Scientist: The target is a hemerythrin-like domain-containing protein from unclassified Bacteroidota.

Target sequence: MAKTFIKWTNNLSVKIEELDNQHKKLFDIINELYGAFMENKHKEITKKILSELAEYTHTHFSLEEKYFMLYNYPSKEEHIKQHSEFINSVKDFLIEFERNPDALTFKLMTFIQKWINNHIQFTDKLYSDFLLSKGLN

Starting minibinder: QFNFNLPYSKMNLPFMEVYAQGAELNISIDPDDPDLEFWEDQLEMLKKILKVLKKRGGKKVKKLTKRLKRTKKTVEKIIARQ

Predicted structure:
């Protein structure tokens, strides 16, 4: 059964347990959203999951940004900008989903695929080496 | 306009494209992941989608078919080297 959009592997680890656990939780929510689209679940279920994604992403980004400020991560401004762009995009998808739930599936999943491929795979890895050098684990 | 009530509603073109995106993403993340069951499930679904696409025509179907055949070949190589 192909109900998993993204599988966690240790290649995604930033070697900081709390952040890895939050990334795993994000993946659980993304896979739940994927399942709702692929099984054509009622729009209220899909809307709730998308709202959960937006809320948990705020929590996760706040933790990362806390560490960036605490340790003065050199690329913090660019990273925070990417966080803001993701949050704004998810909010826009929530609004569009309310108006037209059937048109959303491909656009949203394409957006999420690009985000995972660029941000979690590469951009988050850049802070891993820096934060580890400051003694975080 | 989707018809989610077709017998193969999970197999319409937007869902097939989303599946292709997920398969490609997981290949990008870790093509050496040892979870053979995961890769075999990926391969089985790629075969099902390609079977459905074989019966359809059009430019978008042709492009998606090429994409999925490439992805299927990659997953086959991953399985073979386990």
């Amino acid at each position: 059964m192909a109900k998993t959009f993204i599988k966690w592997t240790n290649n995604l680890s930033v070697k900081i347990e709390e952040l890895d656990n939050q990334h795993k939780k994000l993946f659980d929510i993304i896979n739940e959203l994927y399942g709702a689209f692929m099984e054509n679940k009622h729009k209220e279920i899909t809307k709730k999951i998308l709202s959960e994604l937006a809320e948990y992403t705020h929590t996760h980004f706040s933790l990362e940004e806390k560490y960036f400020m605490l340790y003065n991560y050199p690329s913090k401004e660019e990273h925070i900008k990417q966080h803001s762009e993701f949050i704004n995009s998810v909010k826009d998808f929530l609004i569009e989903f309310e108006r037209n739930p059937d048109a959303l599936t491909f656009k949203l999943m394409t957006f999420i695929q690009k985000w995972i491929n660029n941000h979690i795979q590469f951009t988050d890895k850049l802070y891993s080496d820096f934060l580890l050098s400051k003694g975080l684990n | 306009q989707f018809n989610f009530n077709l017998p193969y509603s999970k197999m319409n073109l937007p869902f097939m494209e989303v599946y292709a995106q997920g398969a490609e993403l997981n290949i990008s993340i870790d093509p050496d992941d040892p979870d053979l069951e995961f890769w075999e499930d990926q391969l089985e679904m790629l075969k099902k989608i390609l079977k459905v696409l074989k019966k359809r025509g059009g430019k978008k179907v042709k492009k998606l078919t090429k994409r999925l055949k490439r992805t299927k070949k990659t997953v086959e190589k991953i399985i073979a080297r386990q």

All structures and outcomes are computed rather than measured, with each swap's effect inferred from how a prediction model rates the interface.

What happens with F15I and Q21E in the binder's second helix?

Colleague: The calculation favors this variant, which becomes the parent. F15 lay against target M38, whereas I15 meets target T105 and F106, and binder Y19 takes up M38. Position 21 only grazes the target either way. The smaller, branched isoleucine may let the helix settle better, though neither swap is tested alone.

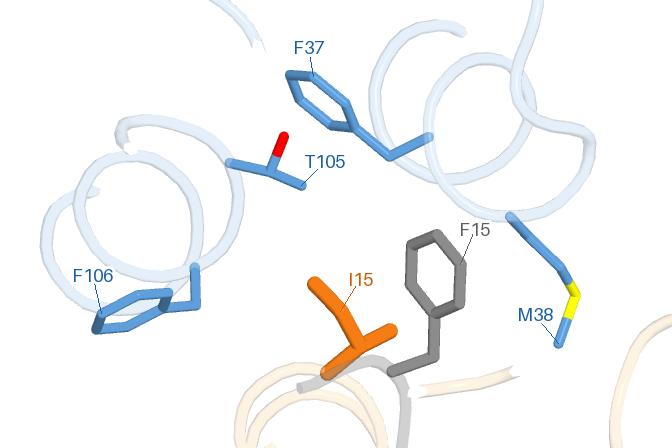
F15I near target F37, M38, T105 and F106, with the old side chain gray, the new orange and target residues blue. Dashes in these pictures mark polar contacts in a single prediction; only those that persist from model to model count as bonds in the text.

Scientist: What about I15F with Q42R, in the third helix?

Colleague: That pair is disfavored. R42 reaches target F5, hydrogen bonding to its backbone, but F15 returns from target T105 and F106 to M38, and binder Y19 loses target Y34 and M38. The two rings may compete for one patch.

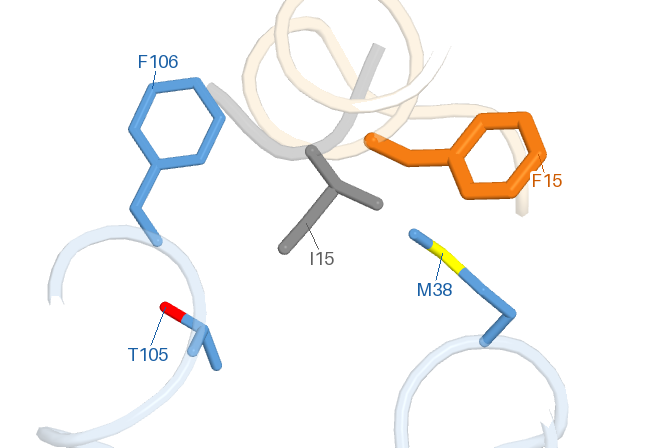
I15F with target M38, T105 and F106.

Scientist: And G22H with the loop swap D33E?

Colleague: Strongly disfavored. E33 preserves the salt bridge to target K7. Where glycine skimmed the surface, H22 meets target F5 and F106 and hydrogen bonds to Q113, but the binder shifts, and its V18 loses target M109. There may be little room for a ring at 22.

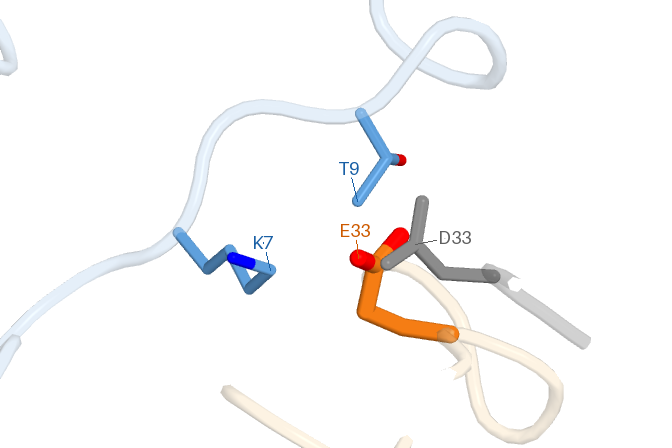
D33E beside target K7 and T9.

Scientist: Suppose we take I29L and F38V.

Colleague: The calculation strongly disfavors them and cannot place the binder reliably. I29 touched target L12 and made a backbone hydrogen bond to N11, while F38 rested on target T4 and K7. Both replacements are hydrophobic, so shape or size may matter.

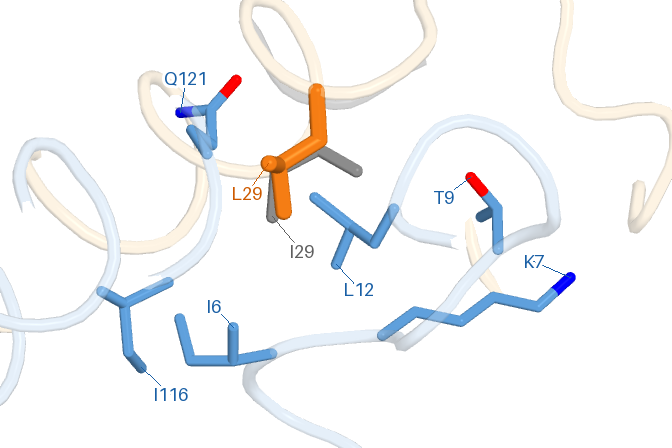
I29L overlaid on the parent's pose, near target L12, I116 and Q121.

Scientist: How does D33E fare with F38Y?

Colleague: It is heavily disfavored, with no dependable binding arrangement. D33 and F38 both contacted target K7. An extra methylene and a hydroxyl are small additions, which suggests a tight fit there.

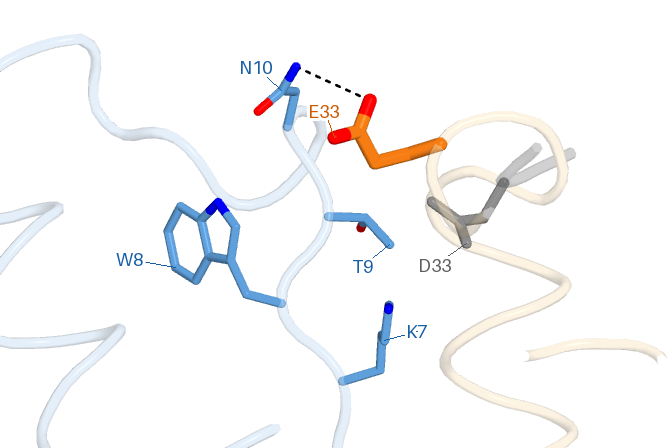
D33E with target K7, W8, T9 and N10.

Scientist: What of M11F, in the first loop, with E21Q?

Colleague: The calculation is essentially indifferent, so the parent stays. F11 gives up methionine's contact with target M38, while Q21 gains a hydrogen bond to target T110. These may offset each other, or both may matter little.

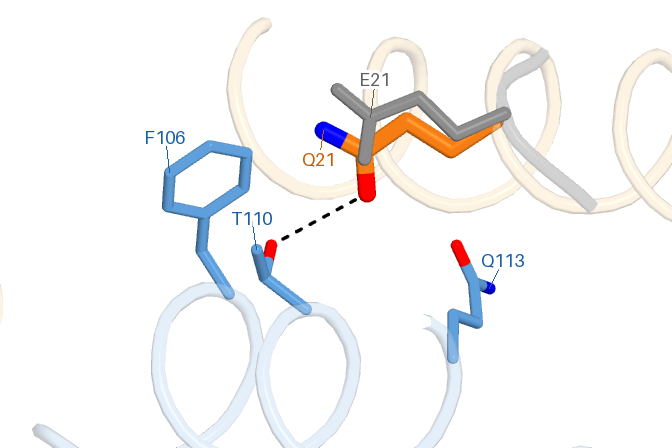
E21Q near target F106, T110 and Q113.

Scientist: And G22D plus D30S?

Colleague: Strongly disfavored, and the placement becomes uncertain. Loop residue D30 hydrogen bonded to target T9 and N11, which serine may be too short to manage. D22 also introduces a charge where glycine lay close to target I6 and Q113.

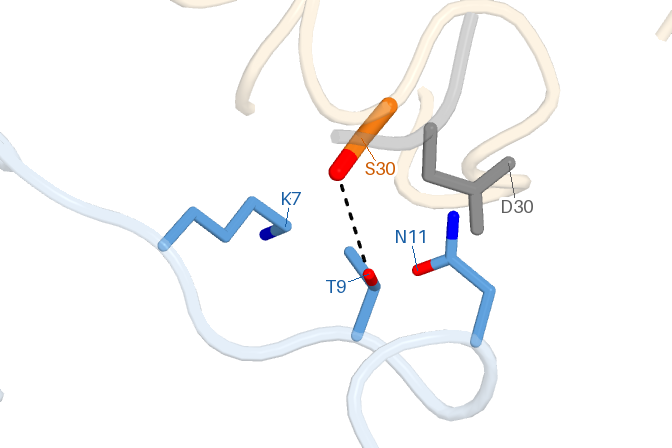
D30S with target K7, T9 and N11.

Scientist: What if D30E comes with M11Q?

Colleague: That is also disfavored by a wide margin, without a trustworthy pose. Glutamate keeps the charge but could overshoot target T9 and N11. Glutamine makes the side chain that touched target M38 polar.

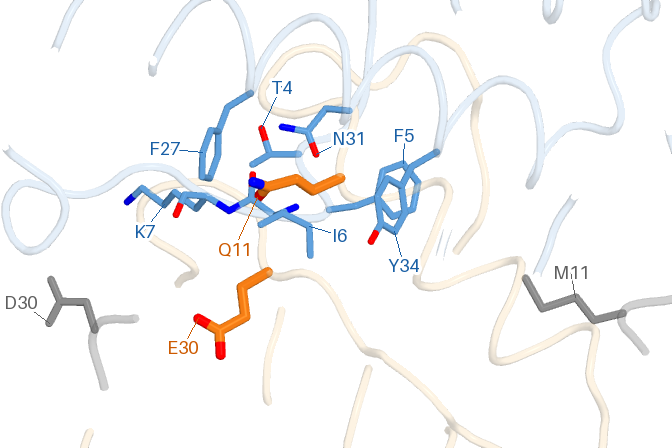
D30E and M11Q on the parent's pose, with target residues including K7, F27 and Y34.

Scientist: How about I15F with I29M?

Colleague: The calculation disfavors it. M29 retains target N11 and L12 and extends to F27 and Q121. However, F15 again moves to target M38, binder Y19 loses target Y34, and binder D30 loses its hydrogen bond to target T9. Added contacts need not improve a design.

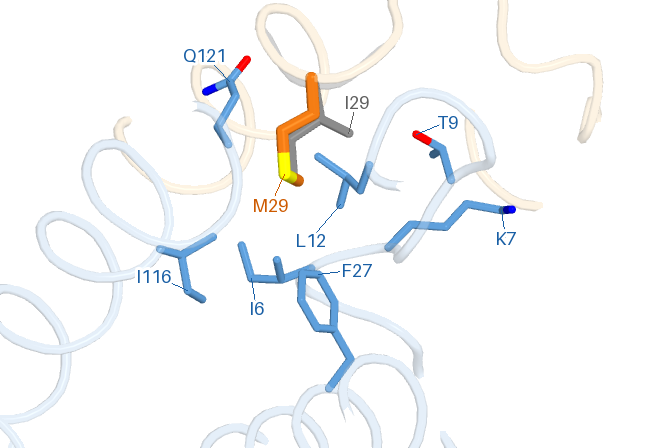
I29M among target residues including L12, F27 and Q121.

Scientist: What do F38M and Q42I do together?

Colleague: They are sharply disfavored, leaving the docking unresolved. Methionine lacks the flat ring that covered target T4 and K7, and isoleucine removes a polar group near target T4 and F5. Either could be responsible.

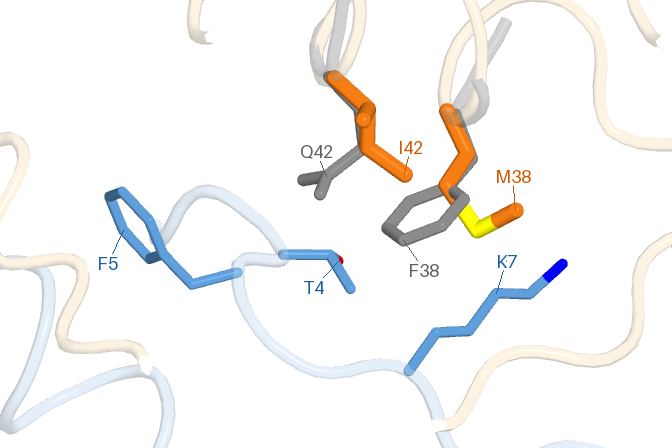
F38M and Q42I on the parent's pose, beside target T4, F5 and K7.

Scientist: And N26G with Q42E?

Colleague: Strongly disfavored, with no reliable complex. N26, in the second helix, hydrogen bonded to the backbone of target F5 and K7. Glycine has no side chain for that and can loosen a helix, while E42 adds charge near target F5.

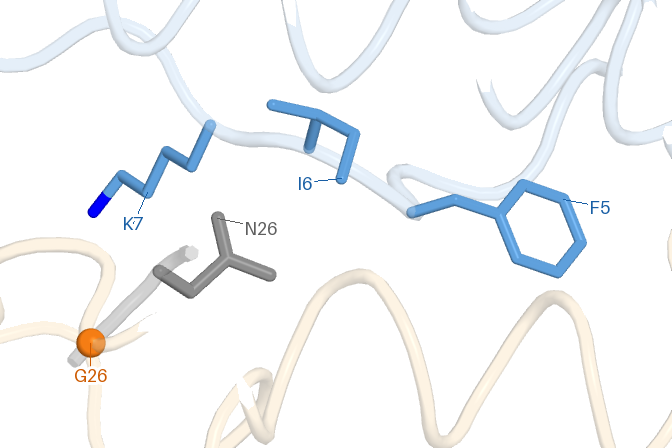
N26G on the parent's pose, beside target F5, I6 and K7.

Scientist: What about the neighbors L25Q and N26S?

Colleague: The calculation heavily disfavors them, and no convincing pose emerges. L25 nestled among target I6, Q113, I116 and N117, where a polar amide may be costly to bury. Serine probably cannot span the backbone groups that N26 joined.

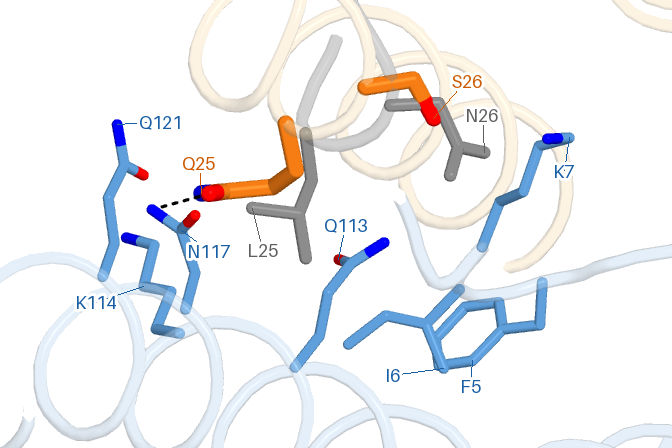
L25Q and N26S with target residues including I6, K7, Q113 and N117.

Scientist: Take Y8W, in the first helix, with Q42F.

Colleague: This variant is strongly disfavored and has no clear placement. Y8 had no consistent target contact and Q42 only brushed the target, so the old contacts don't explain it.

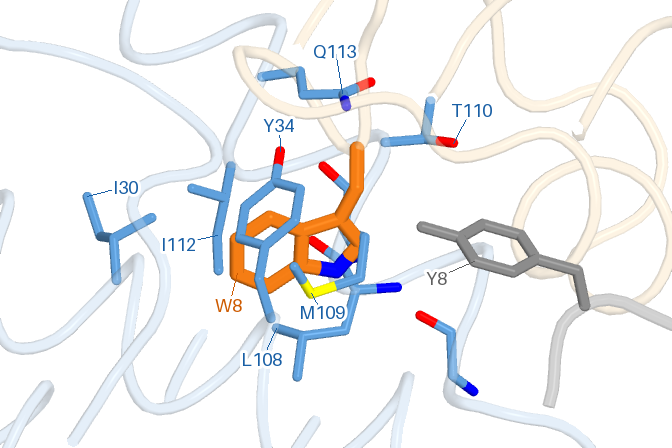
Y8W on the parent's pose, near target residues including Y34, T105 and M109.

Scientist: And leucine at two sites, D33L and F38L?

Colleague: Again heavily disfavored, with the binder's position in doubt. L33 cannot form aspartate's salt bridge to target K7, and L38 removes the ring beside that lysine.

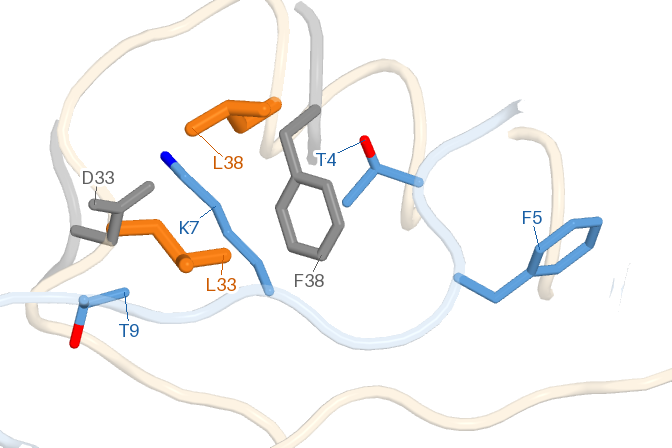
D33L and F38L on the parent's pose, with target T4, F5, K7 and T9.

Scientist: How does N26G do with D30P?

Colleague: The calculation strongly disfavors the pair and settles on no firm pose. The side chains that hydrogen bonded to target F5, K7, T9 and N11 are gone, and proline may also reshape the loop.

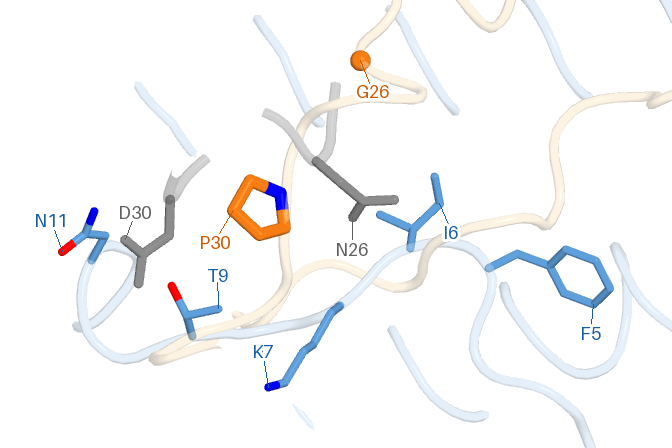
N26G and D30P on the parent's pose, with target F5, K7, T9 and N11.

Scientist: What about N3L in the first helix and P14E in the second?

Colleague: They are favored, giving a new parent. Position 3 has no lasting target contact before or after, E14 touches target F106 as proline did, and binder I15 gains target F37. Replacing proline may let the helix adjust, but the contacts don't establish the cause.

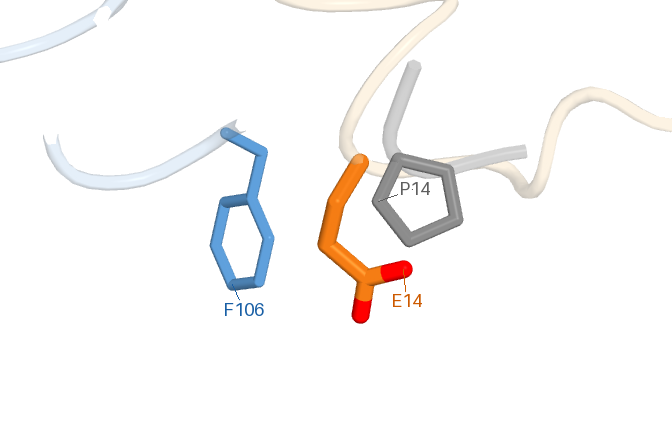
P14E beside target F106.

Scientist: And I15M with Y19F?

Colleague: The calculation favors these, and both are carried forward. M15 keeps target F37 and F106 and adds M109. F19 gives up target M109 but stays on F5, Y34, F37 and M38. Binder G22 also gains a backbone hydrogen bond to target Q113. A flexible methionine beside a ring without its hydroxyl plausibly suits this nonpolar patch.

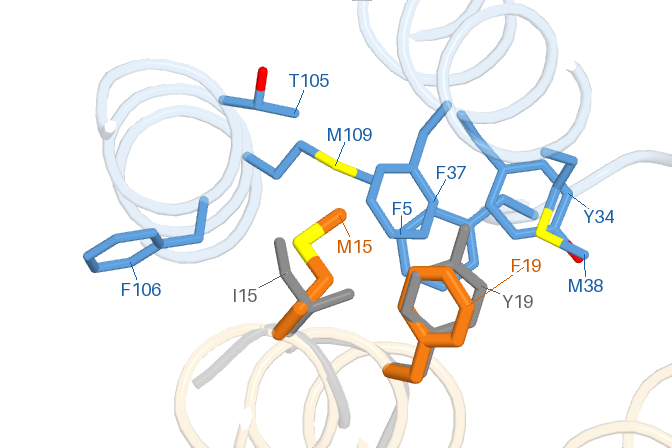
I15M and Y19F with target residues including Y34, F37, F106 and M109.

Scientist: What happens with F19L and N26L?

Colleague: They are strongly disfavored. L19 keeps only target Y34 from the ring's patch. L26 touches target K7 and T9 but cannot make asparagine's hydrogen bonds to the target backbone. Binder M15 and V18 also lose target M109, so the disruption seems to spread.

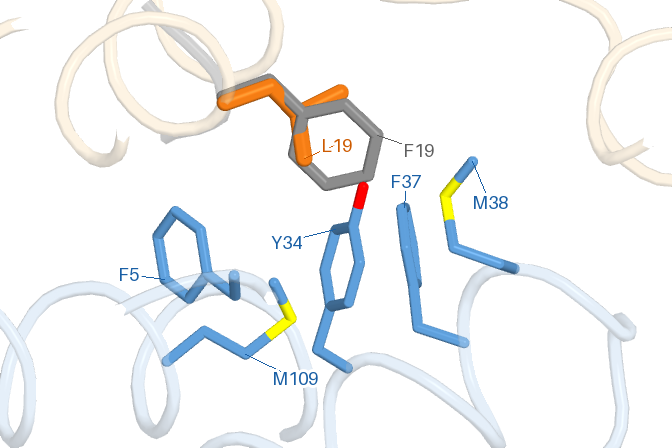
F19L with target F5, Y34, F37, M38 and M109.

Scientist: And F38W with E44M, both in the third helix?

Colleague: The calculation disfavors them. W38 stays on target K7 and hydrogen bonds to the T4 backbone, while position 44 still makes no stable target contact. Binder F19 loses target M38, and G22 its bond to target Q113, so the larger ring may nudge the binder.

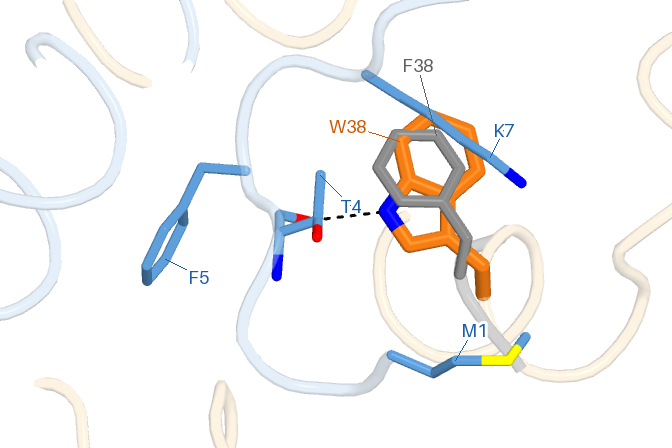
F38W beside target M1, T4, F5 and K7.

Scientist: Which design comes out best overall?

Colleague: The parent carrying N3L, P14E, F15M, Y19F and Q21E. It is strongly favored over the start, with a confidently predicted interface.

Its sequence is: QFLFNLPYSKMNLEMMEVFAEGAELNISIDPDDPDLEFWEDQLEMLKKILKVLKKRGGKKVKKLTKRLKRTKKTVEKIIARQ

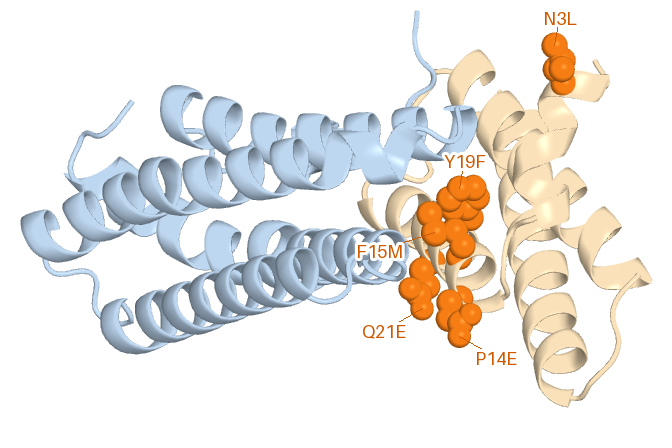
The final complex, with the target pale blue, the binder pale orange and side chains changed from the start as orange spheres.

Scientist: So what does this target want from a binder?

Colleague: The predictions favor a hydrophobic face on the second helix. Binder M15, V18 and F19 cover the patch around target F5, Y34, F37, M38, F106 and M109, with methionine or isoleucine at 15 and an aromatic ring at 19. Tiny G22 allows a close approach, and L25 and I29 continue the face toward target I116 and L12.

Along the target's N-terminal loop, they favor precisely sized side chains: binder N26 for the backbone of target F5 and K7, D30 for target T9 and N11, and D33 and F38 for target K7.

Since swaps come in pairs, individual blame remains uncertain. Still, the predictions argue against phenylalanine at 15, bulk or charge at 22, polarity at 25, and even conservative replacements at 26, 30, 33 and 38.